The starting design is a 75-residue helical minibinder that lays its second helix along a putative NUDIX family NTP pyrophosphohydrolase from Phenylobacterium, with its other three helices adding contacts nearby. All structures and outcomes here are computed, and none has been checked by experiment.

Target sequence: MSAGKASSGANAGSAGLLVYRRRLDGPQVLLVHPGGPFWRGKELRAWSFPKGRIRQWEQPLAAARREFGEETGLEVDGPFLPLSPVRRSGGGLTFCWMTEADLDLSKARSNTFELMDRRGAPRSLPEIDAYEYCDAELALARIHKSLLPVLDEALRHLGVGPGRPVSGT

Starting binder: MPPIPPSLEPAFEAFRKSKYGRKSLEQILDNNDIDLDVDDEEAWALLFLEPLAGSTSDTATERLRELARERRRRR

The two are predicted to dock like this:
């Protein structure tokens, strides 16, 4: 298989930020829910952390921060801990970092996209329609399947996860 | 596979190029382990037309799964 020309850099992968905060009852991770009619009412395996495609000539961490800003309207300053990349079903990698921030989600603002209705008129919809700090159990239930390895690694850094079970196995 | 109605071709192109469309297709494929190219033209048509027909996202997922099986049979 020739990956050279067919992989012209348009498929450079994706990058995302997993933001967490610490609470008295344990860590919480910031998840976001996709807007639009496809995802309405879908909770399990429907949430993500902010992420998106890496642009040509863009450093992966810079892409993660840019996508975070676009999808939330908020900024985080680091420090950023790298997590192991994950493979996507269609190919390519998602590069991830985690960082601590206790953000005011009432100030979160999503970018928008347009979707045509049945009459051919454009509708402007938010890319993200919900933001939530989730505890570990909720985050593990909500996050897209392909991102589970990233979340598992992040939770291990935070003292939660398979190597440090909270409920006993 | 039915073609995109000519009156909807501009909306289809906008959808296919949108971040929403790409994220939705990728997430459906990833969540369901569906082995399709994210640039597959028929997959895009299925994703675009199913909501307009009033179908649920579960129906779109099953149609994509069927398409993936068809693609495998042609290898």
């Amino acid at each position: 298989m020739s990956a050279g020309k067919a992989s012209s850099g348009a498929n450079a992968g994706s990058a995302g930020l997993l933001v967490y905060r610490r609470r008295l009852d344990g860590p919480q991770v910031l998840l976001v829910h996709p807007g639009g009619p496809f995802w309405r009412g879908k909770e399990l395996r429907a949430w993500s952390f902010p992420k998106g495609r890496i642009r040509q000539w863009e450093q992966p961490l810079a892409a993660a921060r840019r996508e975070f800003g676009e999808e939330t309207g908020l900024e985080v300053d680091g420090p950023f801990l790298p997590l192991s990349p994950v493979r996507r079903s269609g190919g390519g990698l998602t590069f991830c970092w985690m960082t601590e921030a206790d953000l005011d989600l009432s100030k979160a603002r999503s970018n928008t996209f347009e979707l045509m209705d049945r009459r051919g008129a454009p509708r402007s919809l938010p890319e993200i329609d919900a933001y939530e700090y989730c505890d570990a159990e909720l985050a593990l239930a909500r996050i897209h399947k392909s991102l589970l390895p990233v979340l598992d690694e992040a939770l291990r850094h935070l003292g939660v996860g398979p190597g440090r079970p909270v409920s006993g196995t | 596979m039915p073609p995109i109605p000519p009156s909807l071709e501009p909306a289809f192109e906008a959808f296919r190029k949108s971040k929403y469309g790409r994220k939705s297709l990728e997430q459906i494929l990833d969540n369901n382990d569906i082995d399709l190219d994210v640039d597959d033209e028929e997959a895009w048509a299925l994703l675009f037309l199913e909501p307009l027909a009033g179908s649920t996202s579960d129906t779109a997922t099953e149609r994509l799964r069927e398409l993936a099986r068809e693609r495998r049979r042609r290898r």

On helix 2, binder K19 and K23 face an acidic patch around target E71, while binder Y20, S24, Q27 and I28 gather around target F38 and W39. Helices 3 and 4 also meet target F38, and helix 1 rests on target L115 and M116. Each trial makes substitutions in the best binder so far, called the reference.

Trial 1 makes P51F in helix 3, where the proline lies against target F38. Predicted binding places it above the starting design, and it becomes the reference. The phenylalanine keeps that contact and adds target P37 and L115, so the larger ring probably covers more of this nonpolar surface.

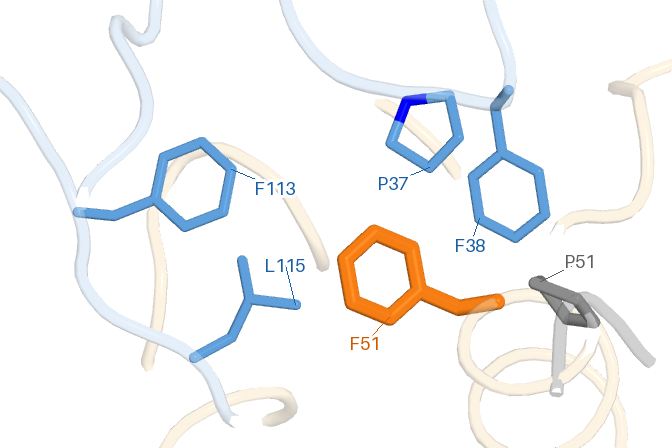
P51F beside target P37, F38 and L115, with the old side chain gray, the new one orange and target residues blue. In every panel, a dashed line is a polar contact in that particular model; the text goes by what most predictions agree on, which may be fewer bonds.

Trial 2 pairs N31K with L47M. Binder N31 hydrogen-bonds to target H144 and the backbone of R45 and K145, and binder L47 touches target F38. With both introduced, predicted affinity holds steady, and the reference stays. The lysine bonds to the backbone of target L44 instead, and the methionine still meets F38, suggesting an even trade.

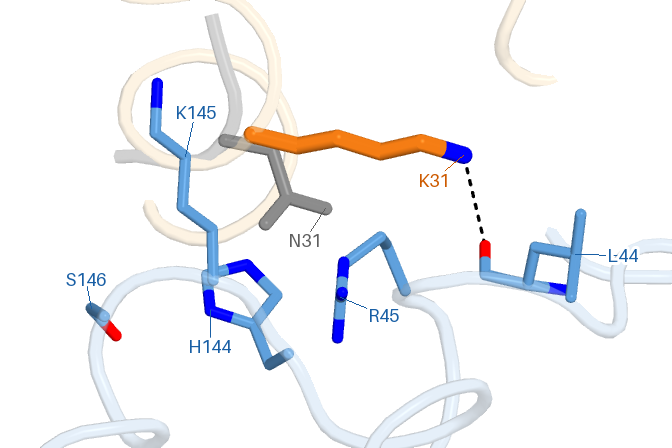
N31K with target L44, R45, H144 and K145.

Trial 3 combines K19P, D33E, L52Q and D58E. Binder K19 forms salt bridges with target E67 and E71, while binder D33, L52 and D58 contact target K145, R118 and K42, respectively. The set seems inconsequential for modelled binding and is not kept. Both glutamates preserve the aspartates' salt bridges, and the glutamine lies against target R118. Proline gives up the lysine's charge pairs but touches target F113, which may compensate.

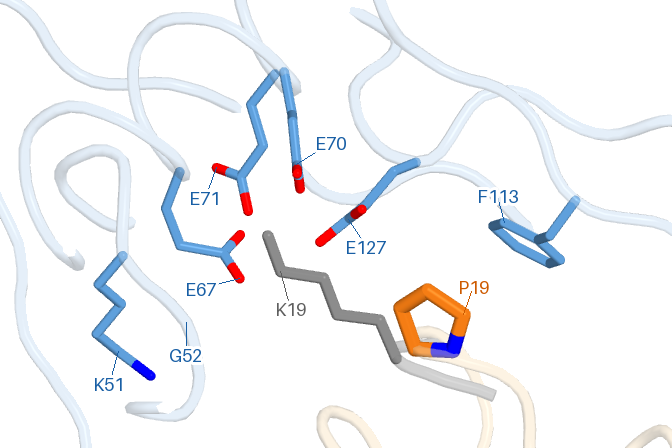
K19P with target E67, E71, F113 and E127.

Trial 4 makes Y20A and S57A. Binder Y20 lies against target G36, F38 and F113, binder S57 meets target F38 and W39, and both side chains hydrogen-bond to the F38 backbone. Predicted affinity afterwards stands below that of the reference. Both side-chain bonds disappear, and binder A20 reaches only target F113. Poorer coverage of F38 is a likely cause, though this trial cannot divide the blame.

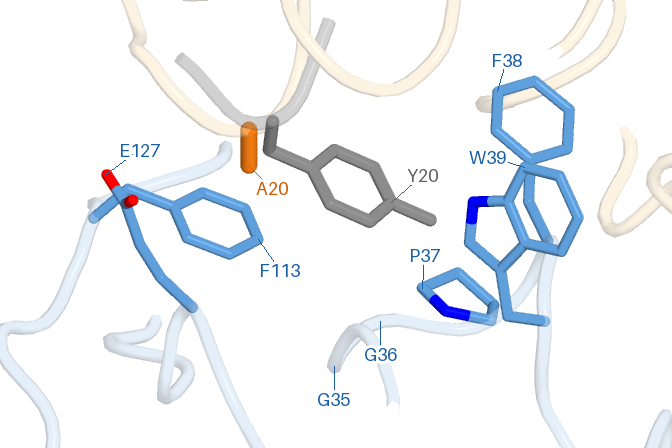
Y20A with target G36, F38, W39 and F113.

Trial 5 joins K19I, at the lysine paired with target E67 and E71, to T56A, at a loop residue grazing target P37 and F38. Given these, binding is expected to diminish. Isoleucine keeps contact with target E127 but forms no salt bridges. A nonpolar group may suit this acidic patch poorly, yet lost charge is an incomplete explanation, since the proline variant held level.

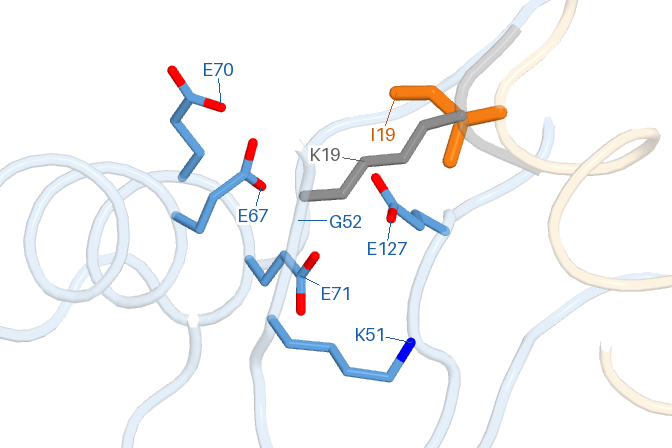
K19I with target E67, E70, E71 and E127.

Trial 6 makes A14Q and T56S. Binder A14, in helix 1, has no lasting target contact, and T56 only brushes the surface. The prediction places the pair above the reference, and both are carried forward. The glutamine reaches target L115 and M116 and hydrogen-bonds to the M116 backbone, while the serine stays peripheral. The longer reach from helix 1 is a plausible reason, although neither change is tested alone.

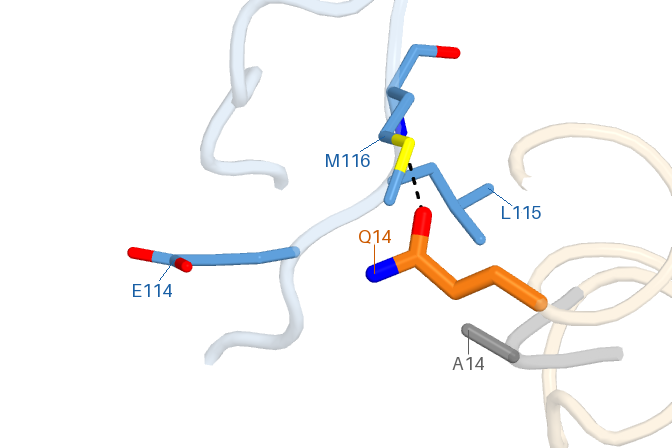
A14Q with target E114, L115 and M116.

Trial 7 introduces Q27T and E50L. Binder Q27 sits against target W39 and H144, hydrogen-bonding to the latter, and binder E50 skims target F38. With these in place, computed affinity rises, giving a new reference. Threonine keeps the packing without the hydrogen bond, and leucine remains marginal. Binder Y20 and S24 gain packing against target W39, and binder D30 pairs with target R88, so helix 2 may be settling more snugly.

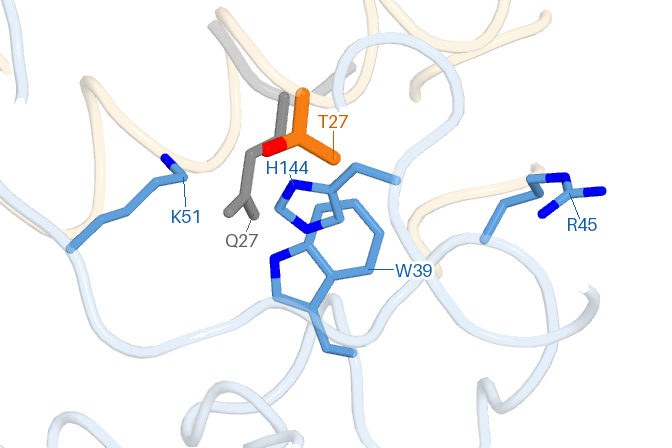
Q27T with target W39 and H144.

Trial 8 makes K19R and N31Q. Binder K19 now pairs with target E67, E71 and E127, and binder N31 bonds to the backbone of target R45 and K145. The combination appears unfavorable to predicted binding. Both new residues keep those interactions and add others, but the arginine approaches target R66, and binder D33 loses its salt bridge to target K145. Repulsion and the lost pair may outweigh the extra contacts.

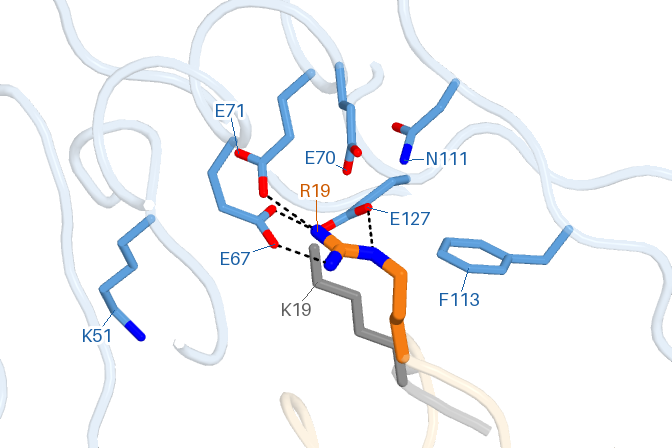
K19R with target E67, E70, E71 and E127.

Trial 9 combines K23R, E26W, T27S and L52E. Binder K23 and E26 form salt bridges with target E127 and R88, respectively; binder T27 touches target W39 and H144, and binder L52 touches target D117 and R118. Modelled affinity ends up far below that of the reference. The two salt bridges give way to packing and backbone bonds, the serine keeps its neighbors, and the new glutamate pairs with target R118. Losing the charge pairs on helix 2 may matter, but no single cause is isolated.

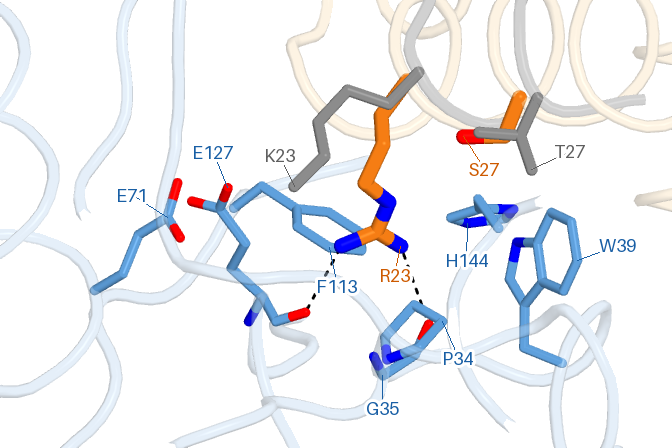
K23R and T27S with target P34, G35, W39, E127 and H144.

Trial 10 makes L8I and L52Y. Binder L8 only grazes target R118, whereas binder L52 rests on target D117 and R118. Weaker binding is expected from this pair. The isoleucine makes no stable contact, the tyrosine retains only R118, and binder Y20 loses target L115. The bulkier ring may fit this target loop less well.

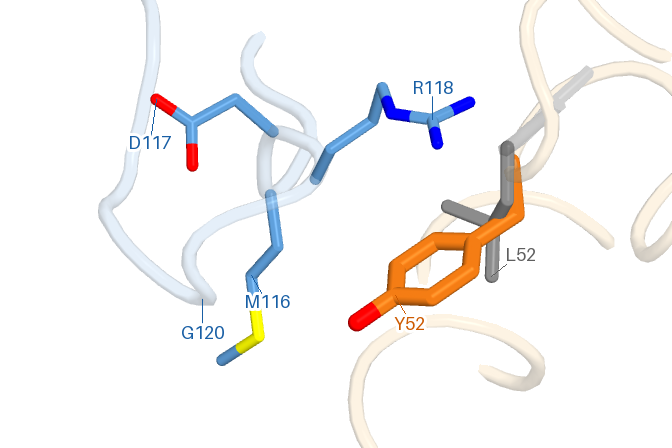
L52Y with target M116, D117 and R118.

Trial 11 tests Y20A alone. The tyrosine now spans target G36, F38, W39, F113 and L115 and bonds to the F38 backbone. The calculation puts binding far below that of the reference. Alanine retains only target F113, and binder S24 loses its packing against target W39. With the substitution isolated, the tyrosine looks like a central anchor linking two nonpolar stretches of the target.

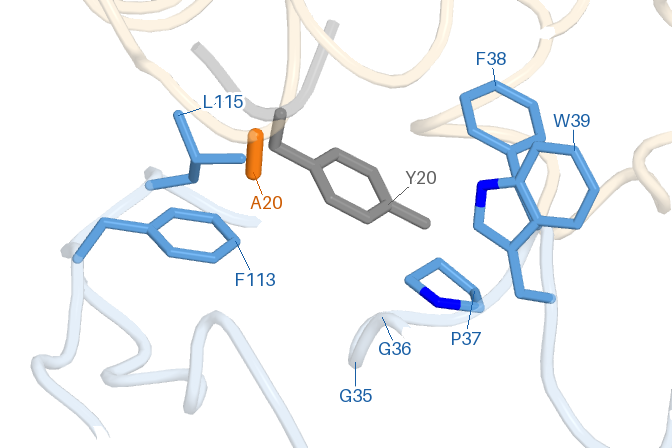
Y20A with target G36, F38, W39, F113 and L115.

Trial 12 makes V38Q, G54E, S55A and S57A. Binder V38 touches target S89 and G90, binder G54 has no persistent contact, binder S55 brushes target P37 and F38, and binder S57 bonds to the target F38 backbone. With the set introduced, predicted affinity rises, and all four enter the reference. The glutamate meets target P37 and forms salt bridges with target R40 and R123, a plausible but unisolated source of the gain. The glutamine lets go of the target, binder A55 stays marginal, and binder A57 keeps its packing and main-chain bond.

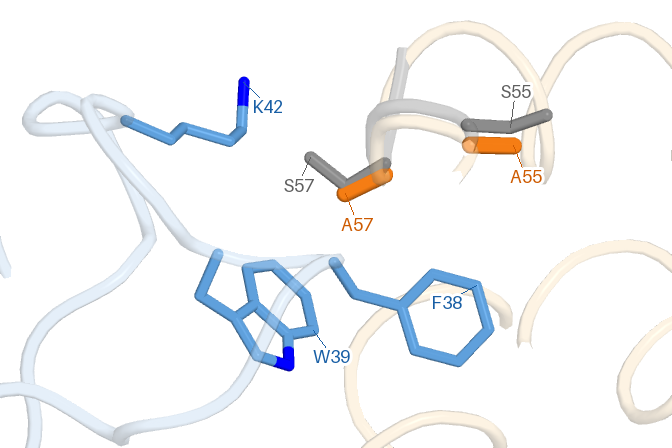
S57A and S55A with target F38, W39 and K42.

Trial 13 pairs Y20L, at the tyrosine covering target F38 and W39, with D30S, at an aspartate that bonds to target S89 and touches S146. In the model, the pair seems to hurt binding. Leucine meets target G35 and F113 but leaves F38 and W39, and serine hardly reaches the target. A smaller hydrophobic group probably cannot replace the ring and its hydroxyl, though the lost S89 bonds may also contribute.

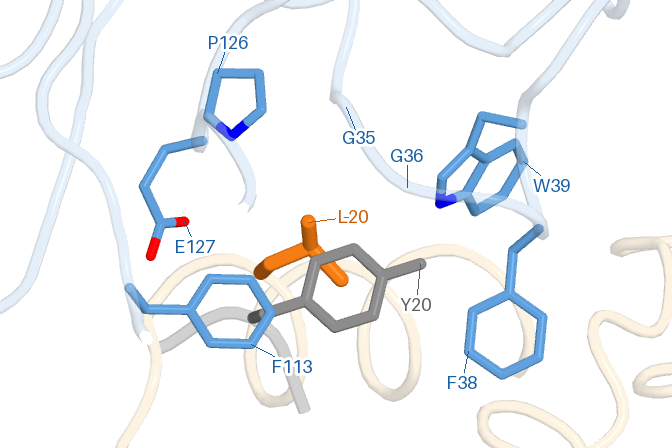
Y20L with target G35, F38, W39 and F113.

Trial 14 makes A11I, where the helix 1 alanine rests on target M116. Computed affinity stands below that of the reference. Isoleucine keeps this contact, but binder F15 loses target F38 and binder Y20 loses target L115. The branched side chain may nudge its neighbors out of place.

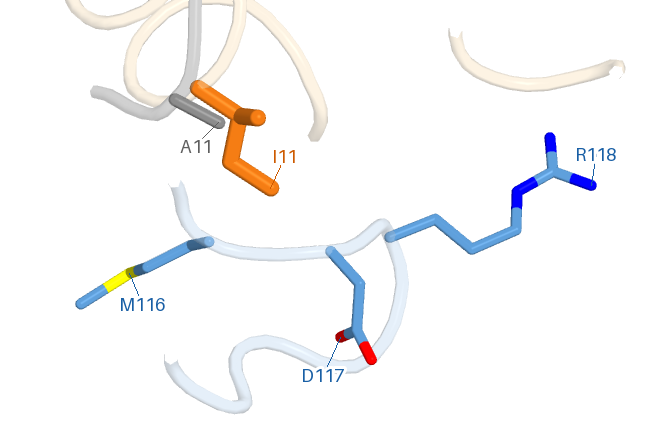
A11I with target M116, D117 and R118.

Trial 15 combines A11M, K23E, L29Q and D33N. Binder A11 touches target M116 and binder L29 skims target S89; binder K23 pairs with target E71 and E127, and binder D33 with target K145. Given these substitutions, much weaker binding is expected. The binder shifts, those salt bridges vanish, and the glutamate pairs with target K51. The methionine meets target F38, which binder Y20 no longer touches. Charge reversal beside an acidic patch and extra bulk at position 11 could both contribute.

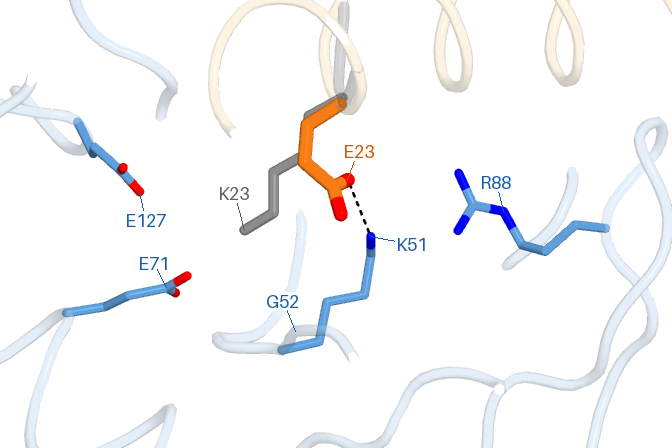
K23E with target K51, E71 and E127.

Trial 16 makes R22K, at a helix 2 arginine lying against the similarly charged target R53. Predicted binding is level with the reference, which stays. Lysine makes no regular target contact, so relief from repulsion may offset the lost packing.

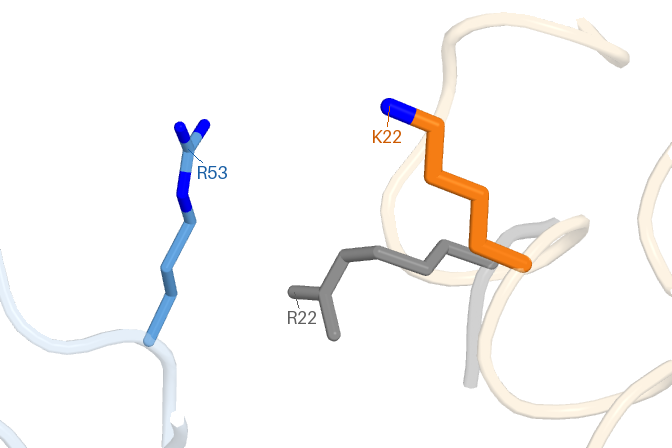
R22K with target R53.

Trial 17 makes Q14Y, R22D, N31D and L52E. Binder Q14 bonds to the backbone of target E114 and M116, and binder N31 to that of target R45 and K145. Binder R22 touches target R53, and binder L52 target D117 and R118. With these introduced, predicted affinity falls steeply. The binder cannot be placed reliably on the target, so there are no contacts to explain the drop.

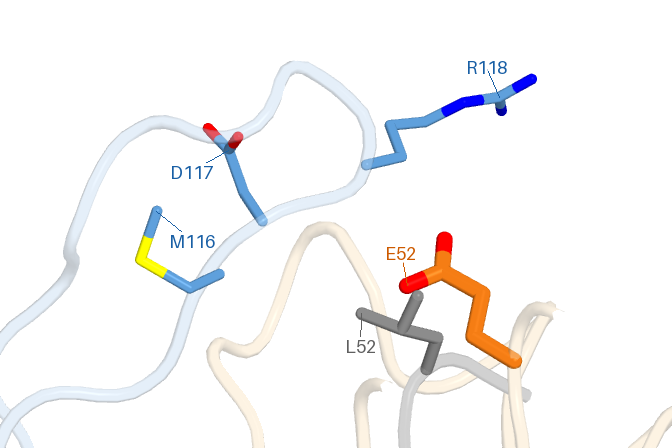
L52E with target M116, D117 and R118.

The best design overall comes from trial 12 and carries A14Q, Q27T, V38Q, E50L, P51F, G54E, S55A, T56S and S57A. Its interface is modelled with confidence, and its predicted binding is far better than that of the starting design.

Final binder: MPPIPPSLEPAFEQFRKSKYGRKSLETILDNNDIDLDQDDEEAWALLFLLFLAEASADTATERLRELARERRRRR

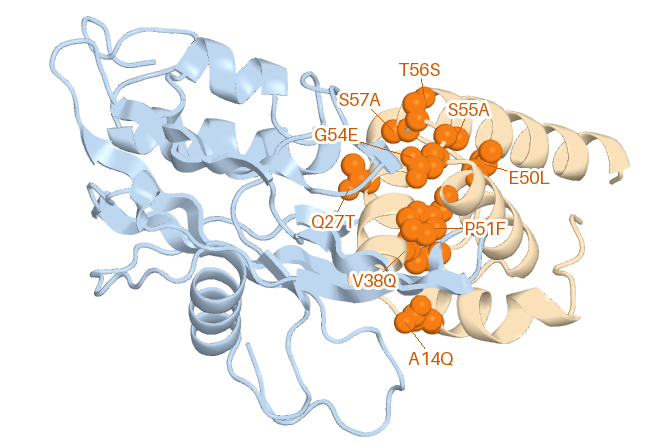
The final complex, with the target pale blue, the binder pale orange and side chains that differ from the start as orange spheres.

The predictions favor a binder that surrounds target F38 and W39 and extends onto L115. The clearest evidence supports tyrosine at binder position 20, phenylalanine at 51 and a small residue at 11, each tested by a single substitution. Glutamine at 14 for the target backbone near M116, threonine at 27 beside target W39, and glutamate at 54 for target R40 and R123 all belong to favored combinations, so their individual value is less certain.

Around that core, the predictions favor keeping binder K19 and K23 toward the target's glutamates, binder E26, D33 and D58 toward its basic residues, and the hydrogen bonds of binder D30 and N31. They argue against shrinking Y20 or enlarging A11 and, less directly, against reversing the charge of K23 or replacing L52 with tyrosine or glutamate.